Editing a nanobody against Deferribacter acylphosphatase

The surface that this nanobody covered on Deferribacter acylphosphatase consisted mainly of a helix and the strand beside it, with hydrophobic side chains bordered by charged ones. All structures and binding outcomes here were computed, not measured.

Target sequence: MYKRLHAVVFGKVQGVGYRAFIYDKALSLGLKGFVKNLPDGTVEIEAEGDEIYLFQLLDKAKKGTPLTNVTNVDFKIYDDLKGYTTFKIAY

Starting nanobody: QVQLQESGGGLVQAGGSLRLSCVASGRTISDDPVVWFRQAPGKERKFVAAILDGLISYAESVKGRFTISRDNAKNTVHLQMNSLKPEDTAVYYCHSFLPSGIEQYWGKGTQVTVSS

Predicted starting complex, target first:
Amino acid sequence: MYKRLHAVVFGKVQGVGYRAFIYDKALSLGLKGFVKNLPDGTVEIEAEGDEIYLFQLLDKAKKGTPLTNVTNVDFKIYDDLKGYTTFKIAY
Amino acid sequence: QVQLQESGGGLVQAGGSLRLSCVASGRTISDDPVVWFRQAPGKERKFVAAILDGLISYAESVKGRFTISRDNAKNTVHLQMNSLKPEDTAVYYCHSFLPSGIEQYWGKGTQVTVSS
């Protein structure tokens, strides 16, 4: 089922390559949307695609990399689509 | 070979409770994502609850009534379903996947029927 994931990632996640990591995983999963840093130090992810792959992206987002420290992920899955055609690192 | 098996479904009156289990064999799933889905007749399969490396989430329609948990000693994920409504009537499936995302596993499903 084609859905939209919205997530906010907390922890040591800015300035440590986290957005590039999410970008690479989202591309490999065929997901569309964006990842960006928020002013409060969190990272916002929005991704659209098959719900199974959204959960795979979410699993990667929580695990991060050795350079990151993800303390929490706040997320919700929506039925309404914004219709992204690419996955981008946004600013 | 990895297999997932759901159990604990049945017929229950509205307001009642059921406890579903998803038992894995062939692999320890203590660190693997587990997602419950449900499918009512003639409807699309819908997300119910997920447990992913300490993250827990629920569909809005079940929040406050359902609780997902792990029992790693039994290689099992549970879905406690309280305050059941007729709208909860469906086949319930557990789903898991390996970290690579290549291998995905589905149970055969367990029927939950809530009578009014």

Numbering runs sequentially along each chain, without an antibody scheme. Residues belong to the binder unless marked as the target's.

The first candidate had serine in place of Gly101, a CDR3 residue that grazed target Gln56. With this edit, affinity was predicted to increase, and the candidate became the running best. Serine also only grazed that glutamine, so the benefit may have been indirect: elsewhere, Asp31 gained a backbone hydrogen bond to target Lys63.

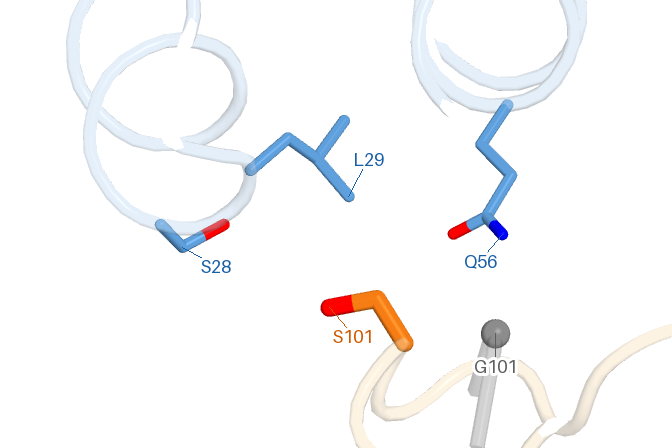
Serine (orange) in place of Gly101 (gray), with target Ser28, Leu29 and Gln56 (blue). The close-ups each come from a single predicted structure, whose polar contacts are dashed; the discussion ignores those that don't recur across predictions.

Next came phenylalanine in place of Leu52, which lay in CDR2 against target Phe55, Leu58 and Asp59. Given this edit, the nanobody was expected to bind far worse than the running best. The ring kept those partners, but neighboring Asp53 and Leu55 each lost a contact, suggesting that the extra bulk disturbed the loop in this setting.

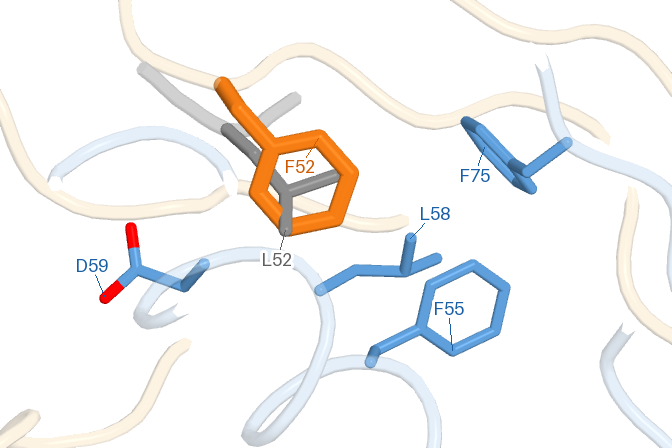
Phenylalanine in place of Leu52, with target Phe55, Leu58 and Asp59.

Phenylalanine was then tried in place of Ala50, a CDR2 residue touching target Phe55. The computed verdict was detrimental. Although the ring also reached target Phe75, both Leu52 and Leu55 came away from target Leu58, so the new contact probably came at the expense of existing packing.

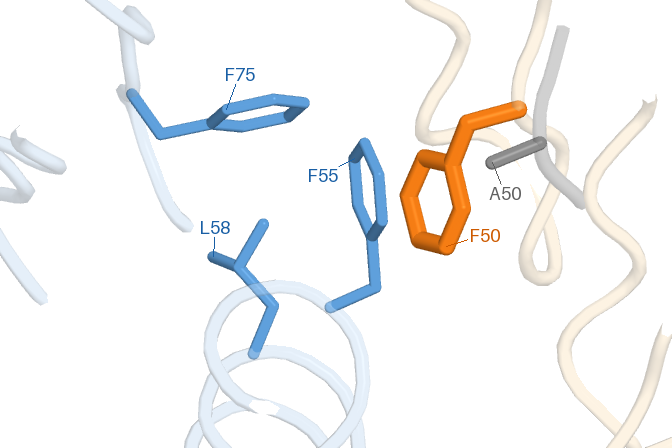
Phenylalanine in place of Ala50, with target Phe55, Leu58 and Phe75.

In CDR3, valine went in place of Pro99, which made a backbone hydrogen bond to target Lys60. The prediction was an impaired binder. The bond survived, and the contacts did not explain the decline.

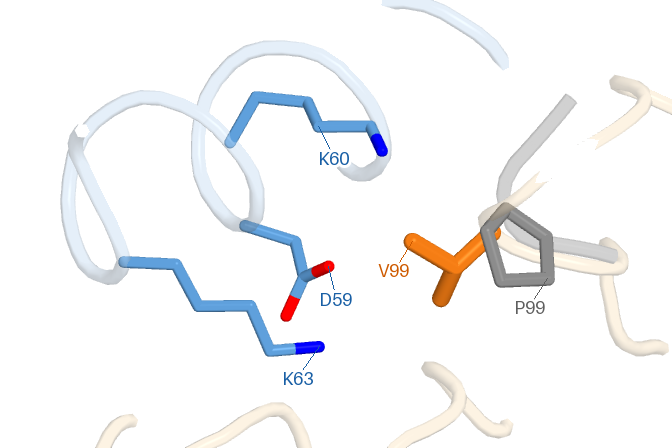
Valine in place of Pro99, with target Asp59, Lys60 and Lys63.

Isoleucine in place of Leu52 changed the branching of the side chain against target Phe55, Leu58 and Asp59. Predicted affinity stayed about level, and leucine was retained. Isoleucine kept the same partners, as suited a similarly sized hydrophobic residue, and a new salt bridge from Asp53 to target Lys62 brought no evident advantage.

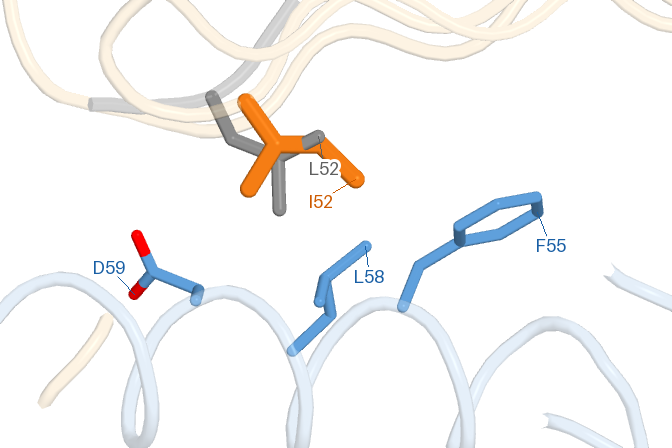
Isoleucine in place of Leu52, with target Phe55, Leu58 and Asp59.

Another candidate had methionine in place of Leu55, a CDR2 residue spanning target Leu58 and Lys62 on the helix and target Val73 and Phe75 on the strand. It was expected to bind worse. Methionine lost target Leu58, as did Leu52; perhaps the flexible, unbranched chain filled this groove less snugly.

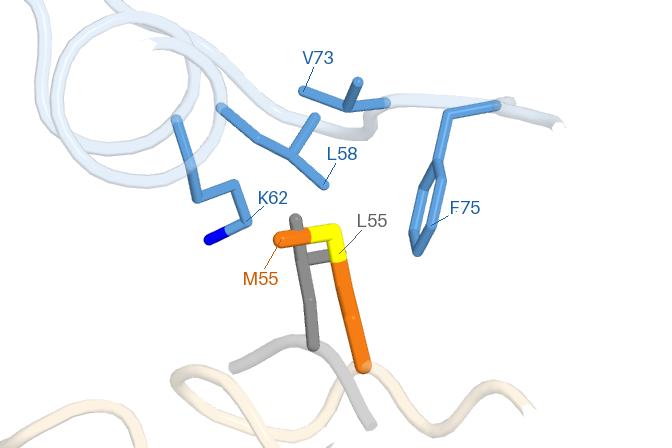
Methionine in place of Leu55, with target Leu58, Lys62, Val73 and Phe75.

In CDR1, glutamate went in place of Asp32, which only brushed target Lys63. The edit was computed to be inconsequential and was not kept. The longer acid lay near the like charge of target Asp59, apparently finding no useful partner.

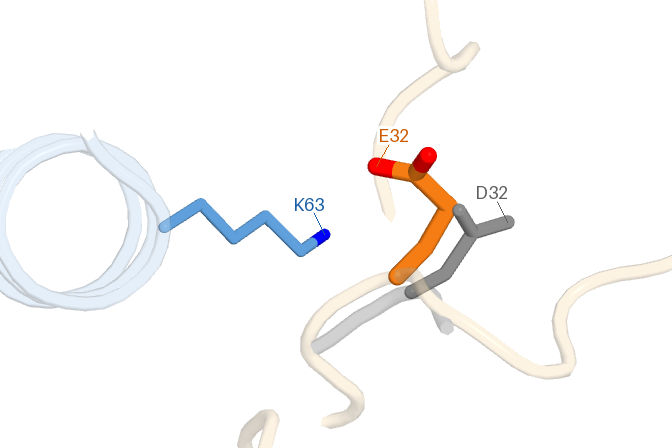
Glutamate in place of Asp32, with target Lys63.

Tryptophan in place of Asp31 came together with tyrosine in place of Asp53. Both aspartates met target Lys63, the first through a backbone hydrogen bond. The prediction was an equivalent binder, and neither edit was kept. Tryptophan lost that bond, while tyrosine lay against target Lys62 and Lys63 and made a backbone hydrogen bond to target Asp59. Gain and loss may have cancelled.

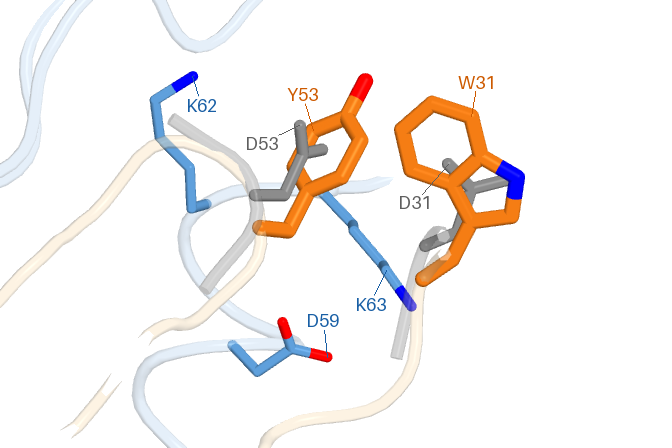
Tyrosine in place of Asp53 and tryptophan in place of Asp31, with target Asp59, Lys62 and Lys63.

The next candidate had tyrosine in place of Phe97, which rested on target Gln56, and glycine in place of Ser101, which grazed it. Predicted affinity fell sharply. No reliable bound arrangement emerged. Since the starting design had docked with glycine, suspicion fell on tyrosine's hydroxyl, which is costly to bury, though it was never tested alone.

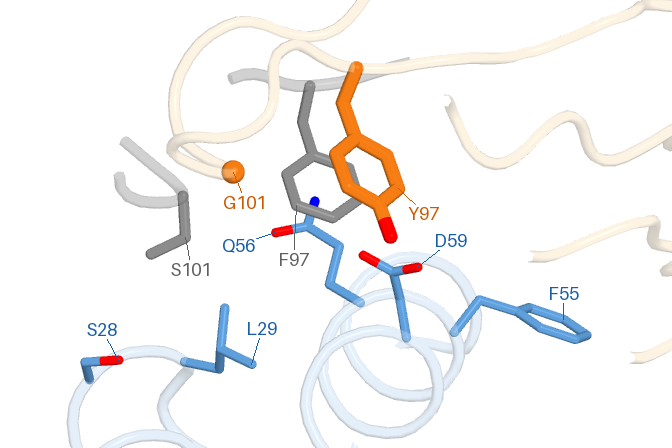
Tyrosine in place of Phe97 and glycine in place of Ser101, with target Phe55, Gln56 and Asp59.

Phenylalanine in place of Leu52 was then paired with valine in place of Pro99. The leucine touched target Phe55, Leu58 and Asp59, and the proline had its backbone bond to target Lys60. Given both edits, the nanobody was expected to bind far better, and it became the running best, still carrying Ser101.

The binder shifted on the target. Phe52 kept leucine's partners, Val99 traded the hydrogen bond for packing against target Asp59, and framework Arg45 gained a backbone hydrogen bond to target Lys3. Each edit alone had been unfavorable, so the benefit belonged to the pair. Possibly, releasing proline's backbone constraint allowed a placement in which the larger ring fitted.

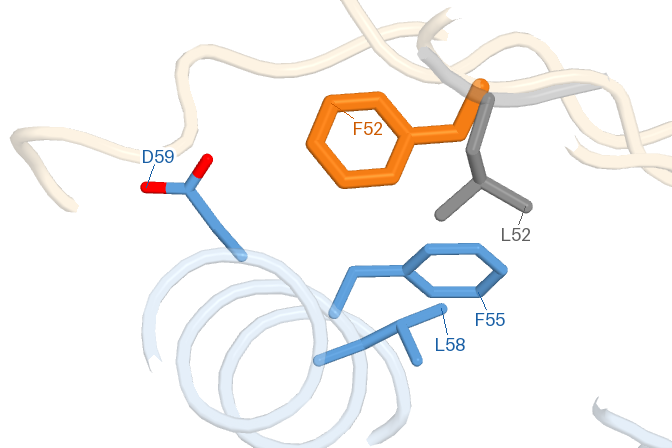
Phenylalanine in place of Leu52, with target Phe55, Leu58 and Asp59.

Serine followed in place of Ala50, which now touched target Phe55 and Phe75. The computed verdict was strongly detrimental. The binder could not be placed with confidence, plausibly because a hydroxyl beside two aromatic rings would lose water without gaining a good hydrogen-bond partner.

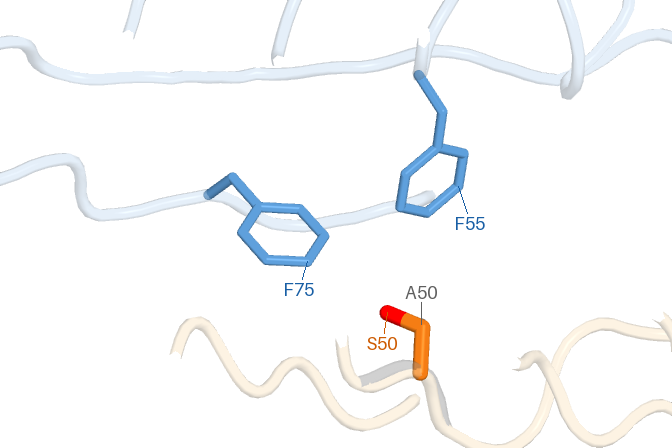
Serine in place of Ala50, with target Phe55 and Phe75.

Isoleucine went in place of Ser57, a CDR2 residue that touched target Phe75 and hydrogen-bonded to its backbone. The prediction was a severely impaired binder, with no dependable docking. Isoleucine was bulkier and lacked the hydroxyl, so it probably could not meet the strand as serine had.

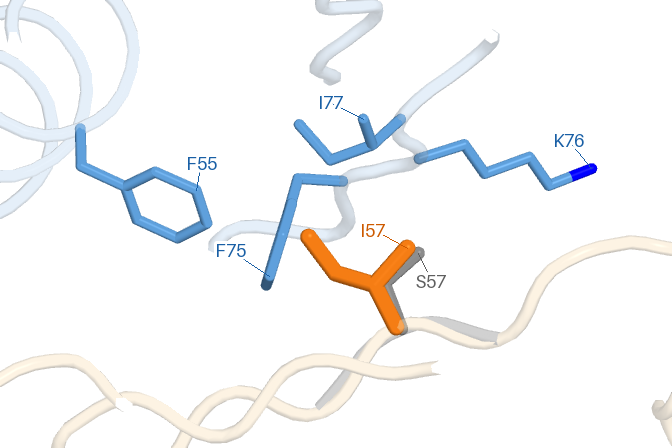
Isoleucine in place of Ser57, with target Phe75, Lys76 and Ile77.

One candidate had valine in place of both Ala50, against target Phe55 and Phe75, and Phe97, now against target Glu51, Ile52 and Phe55. Affinity was predicted to decrease. Val50 kept its partners, while Val97 no longer reached target Glu51. Crowding at the first site or lost coverage at the second could have been responsible.

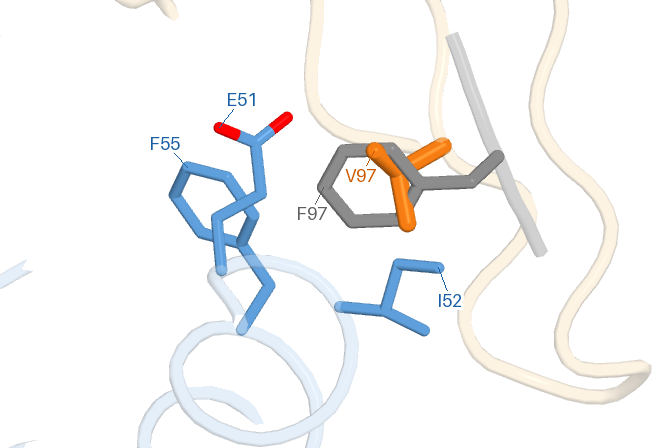
Valine in place of Phe97, with target Glu51, Ile52 and Phe55.

Proline in place of Asp53 came with threonine in place of Ser57. The aspartate held target Lys62 by a salt bridge and a backbone hydrogen bond, and the serine bonded to target Phe75. This candidate was expected to bind far worse, and its position on the target was uncertain. Proline removed a charge and constrained the loop, while threonine added a methyl beside the strand; either might have done the damage.

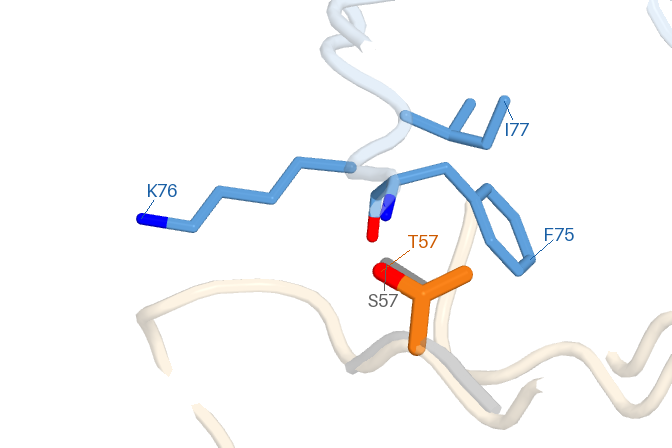
Threonine in place of Ser57, with target Phe75, Lys76 and Ile77.

Proline then went in place of both Val99 and Ile102, CDR3 residues resting on target Asp59 and target Tyr53 respectively. The pair was computed to be very detrimental. The binder shifted, Pro99 regained the bond to target Lys60, Pro102 made no lasting contact, and Arg45 lost its bond to target Lys3. This echoed the earlier result for Phe52 alongside Pro99, although Pro102 may have contributed.

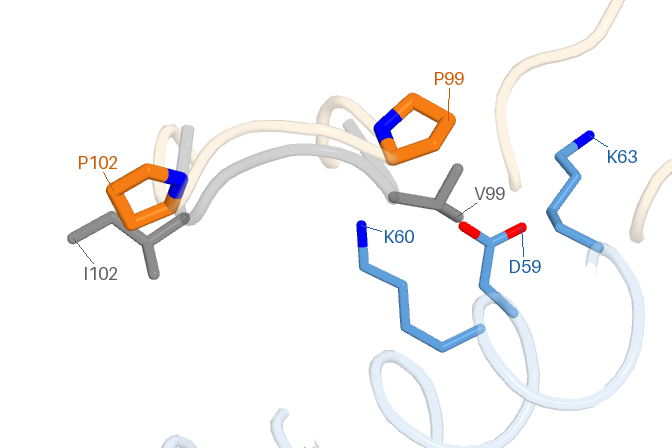
Proline in place of Val99 and Ile102, with target Asp59, Lys60 and Lys63.

Glycine was tried in place of Phe52, whose ring lay on target Phe55, Leu58 and Asp59. The prediction was a much weaker binder, without a trustworthy placement. Removing the side chain probably left a hydrophobic gap and loosened CDR2.

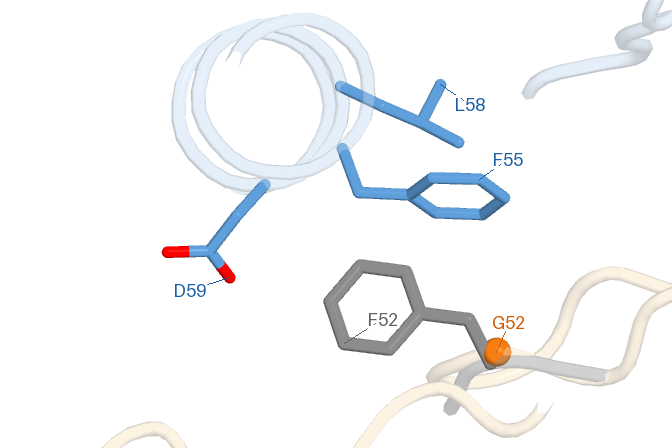
Glycine in place of Phe52, with target Phe55, Leu58 and Asp59.

Tyrosine in place of Leu55, which now touched target Val73 and Phe75, accompanied alanine in place of Ile102, which touched target Tyr53. With these edits, predicted affinity dropped. The new tyrosine added target Lys62 and Asn72, but alanine only skimmed the helix, and Asp53 and Ser101 lost backbone hydrogen bonds. Those losses may have outweighed the wider reach, though neither edit was isolated.

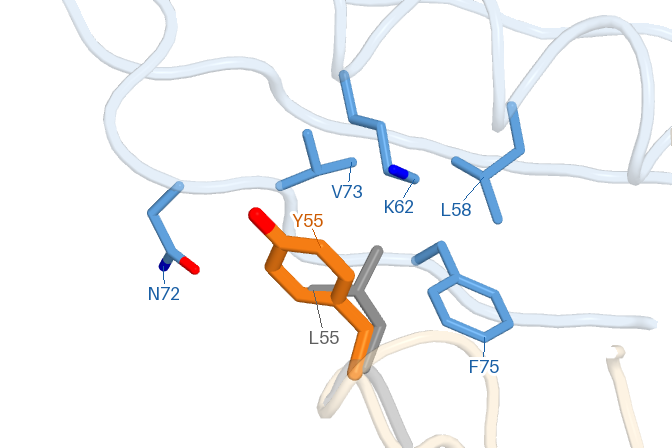
Tyrosine in place of Leu55, with target Lys62, Asn72, Val73 and Phe75.

Histidine in place of Asp53, the partner of target Lys62, was combined with tryptophan in place of Phe97, which covered target Glu51, Ile52 and Phe55. The nanobody was expected to bind worse. Tryptophan kept those contacts, whereas histidine lost the lysine and merely brushed target Asp59. The missing salt bridge was a plausible cause, but so was the larger ring.

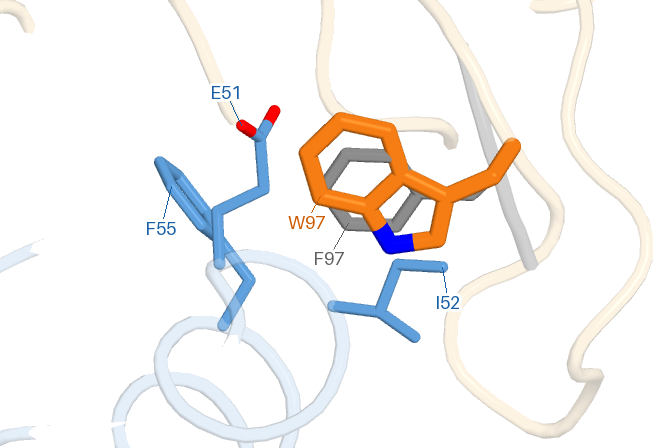
Tryptophan in place of Phe97, with target Glu51, Ile52 and Phe55.

Proline went in place of Ala50, beside target Phe55 and Phe75. The computed effect was a large loss. Proline still touched both rings, but the binder shifted, and framework Phe37 and Arg45 left target Met1. Its restricted backbone may have distorted the start of CDR2.

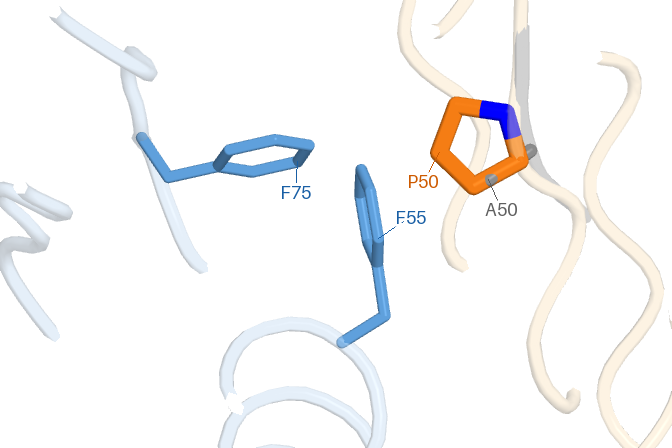
Proline in place of Ala50, with target Phe55 and Phe75.

The best design overall had serine in place of Gly101, phenylalanine in place of Leu52 and valine in place of Pro99. It was predicted to bind far better than the start, with a confidently modelled interface.

Final nanobody: QVQLQESGGGLVQAGGSLRLSCVASGRTISDDPVVWFRQAPGKERKFVAAIFDGLISYAESVKGRFTISRDNAKNTVHLQMNSLKPEDTAVYYCHSFLVSSIEQYWGKGTQVTVSS

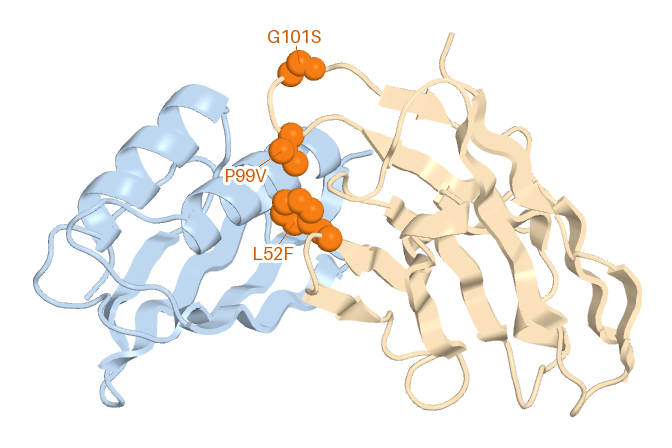
The final complex, with the target pale blue, the binder pale orange and the changed side chains as orange spheres.

The predictions favored hydrophobic cover over target Phe55, supplied by Pro33, Val35, Ala50, Phe52 and Phe97. Position 50 did best with small, nonpolar alanine. Position 52 needed a substantial hydrophobic side chain, and phenylalanine helped only alongside Val99. Along the target strand, they favored leucine at 55 and a small hydrogen-bonding serine at 57. Serine was preferred to glycine at 101. Asp53 against target Lys62, Phe97 against the helix and Ile102 against target Tyr53 looked worth keeping, though they were edited only in pairs, and one pair tolerated tyrosine at binder position 53. The predictions argued against bulk, polarity or proline at 50, glycine at 52, methionine at 55, isoleucine at 57, and separating Phe52 from Val99.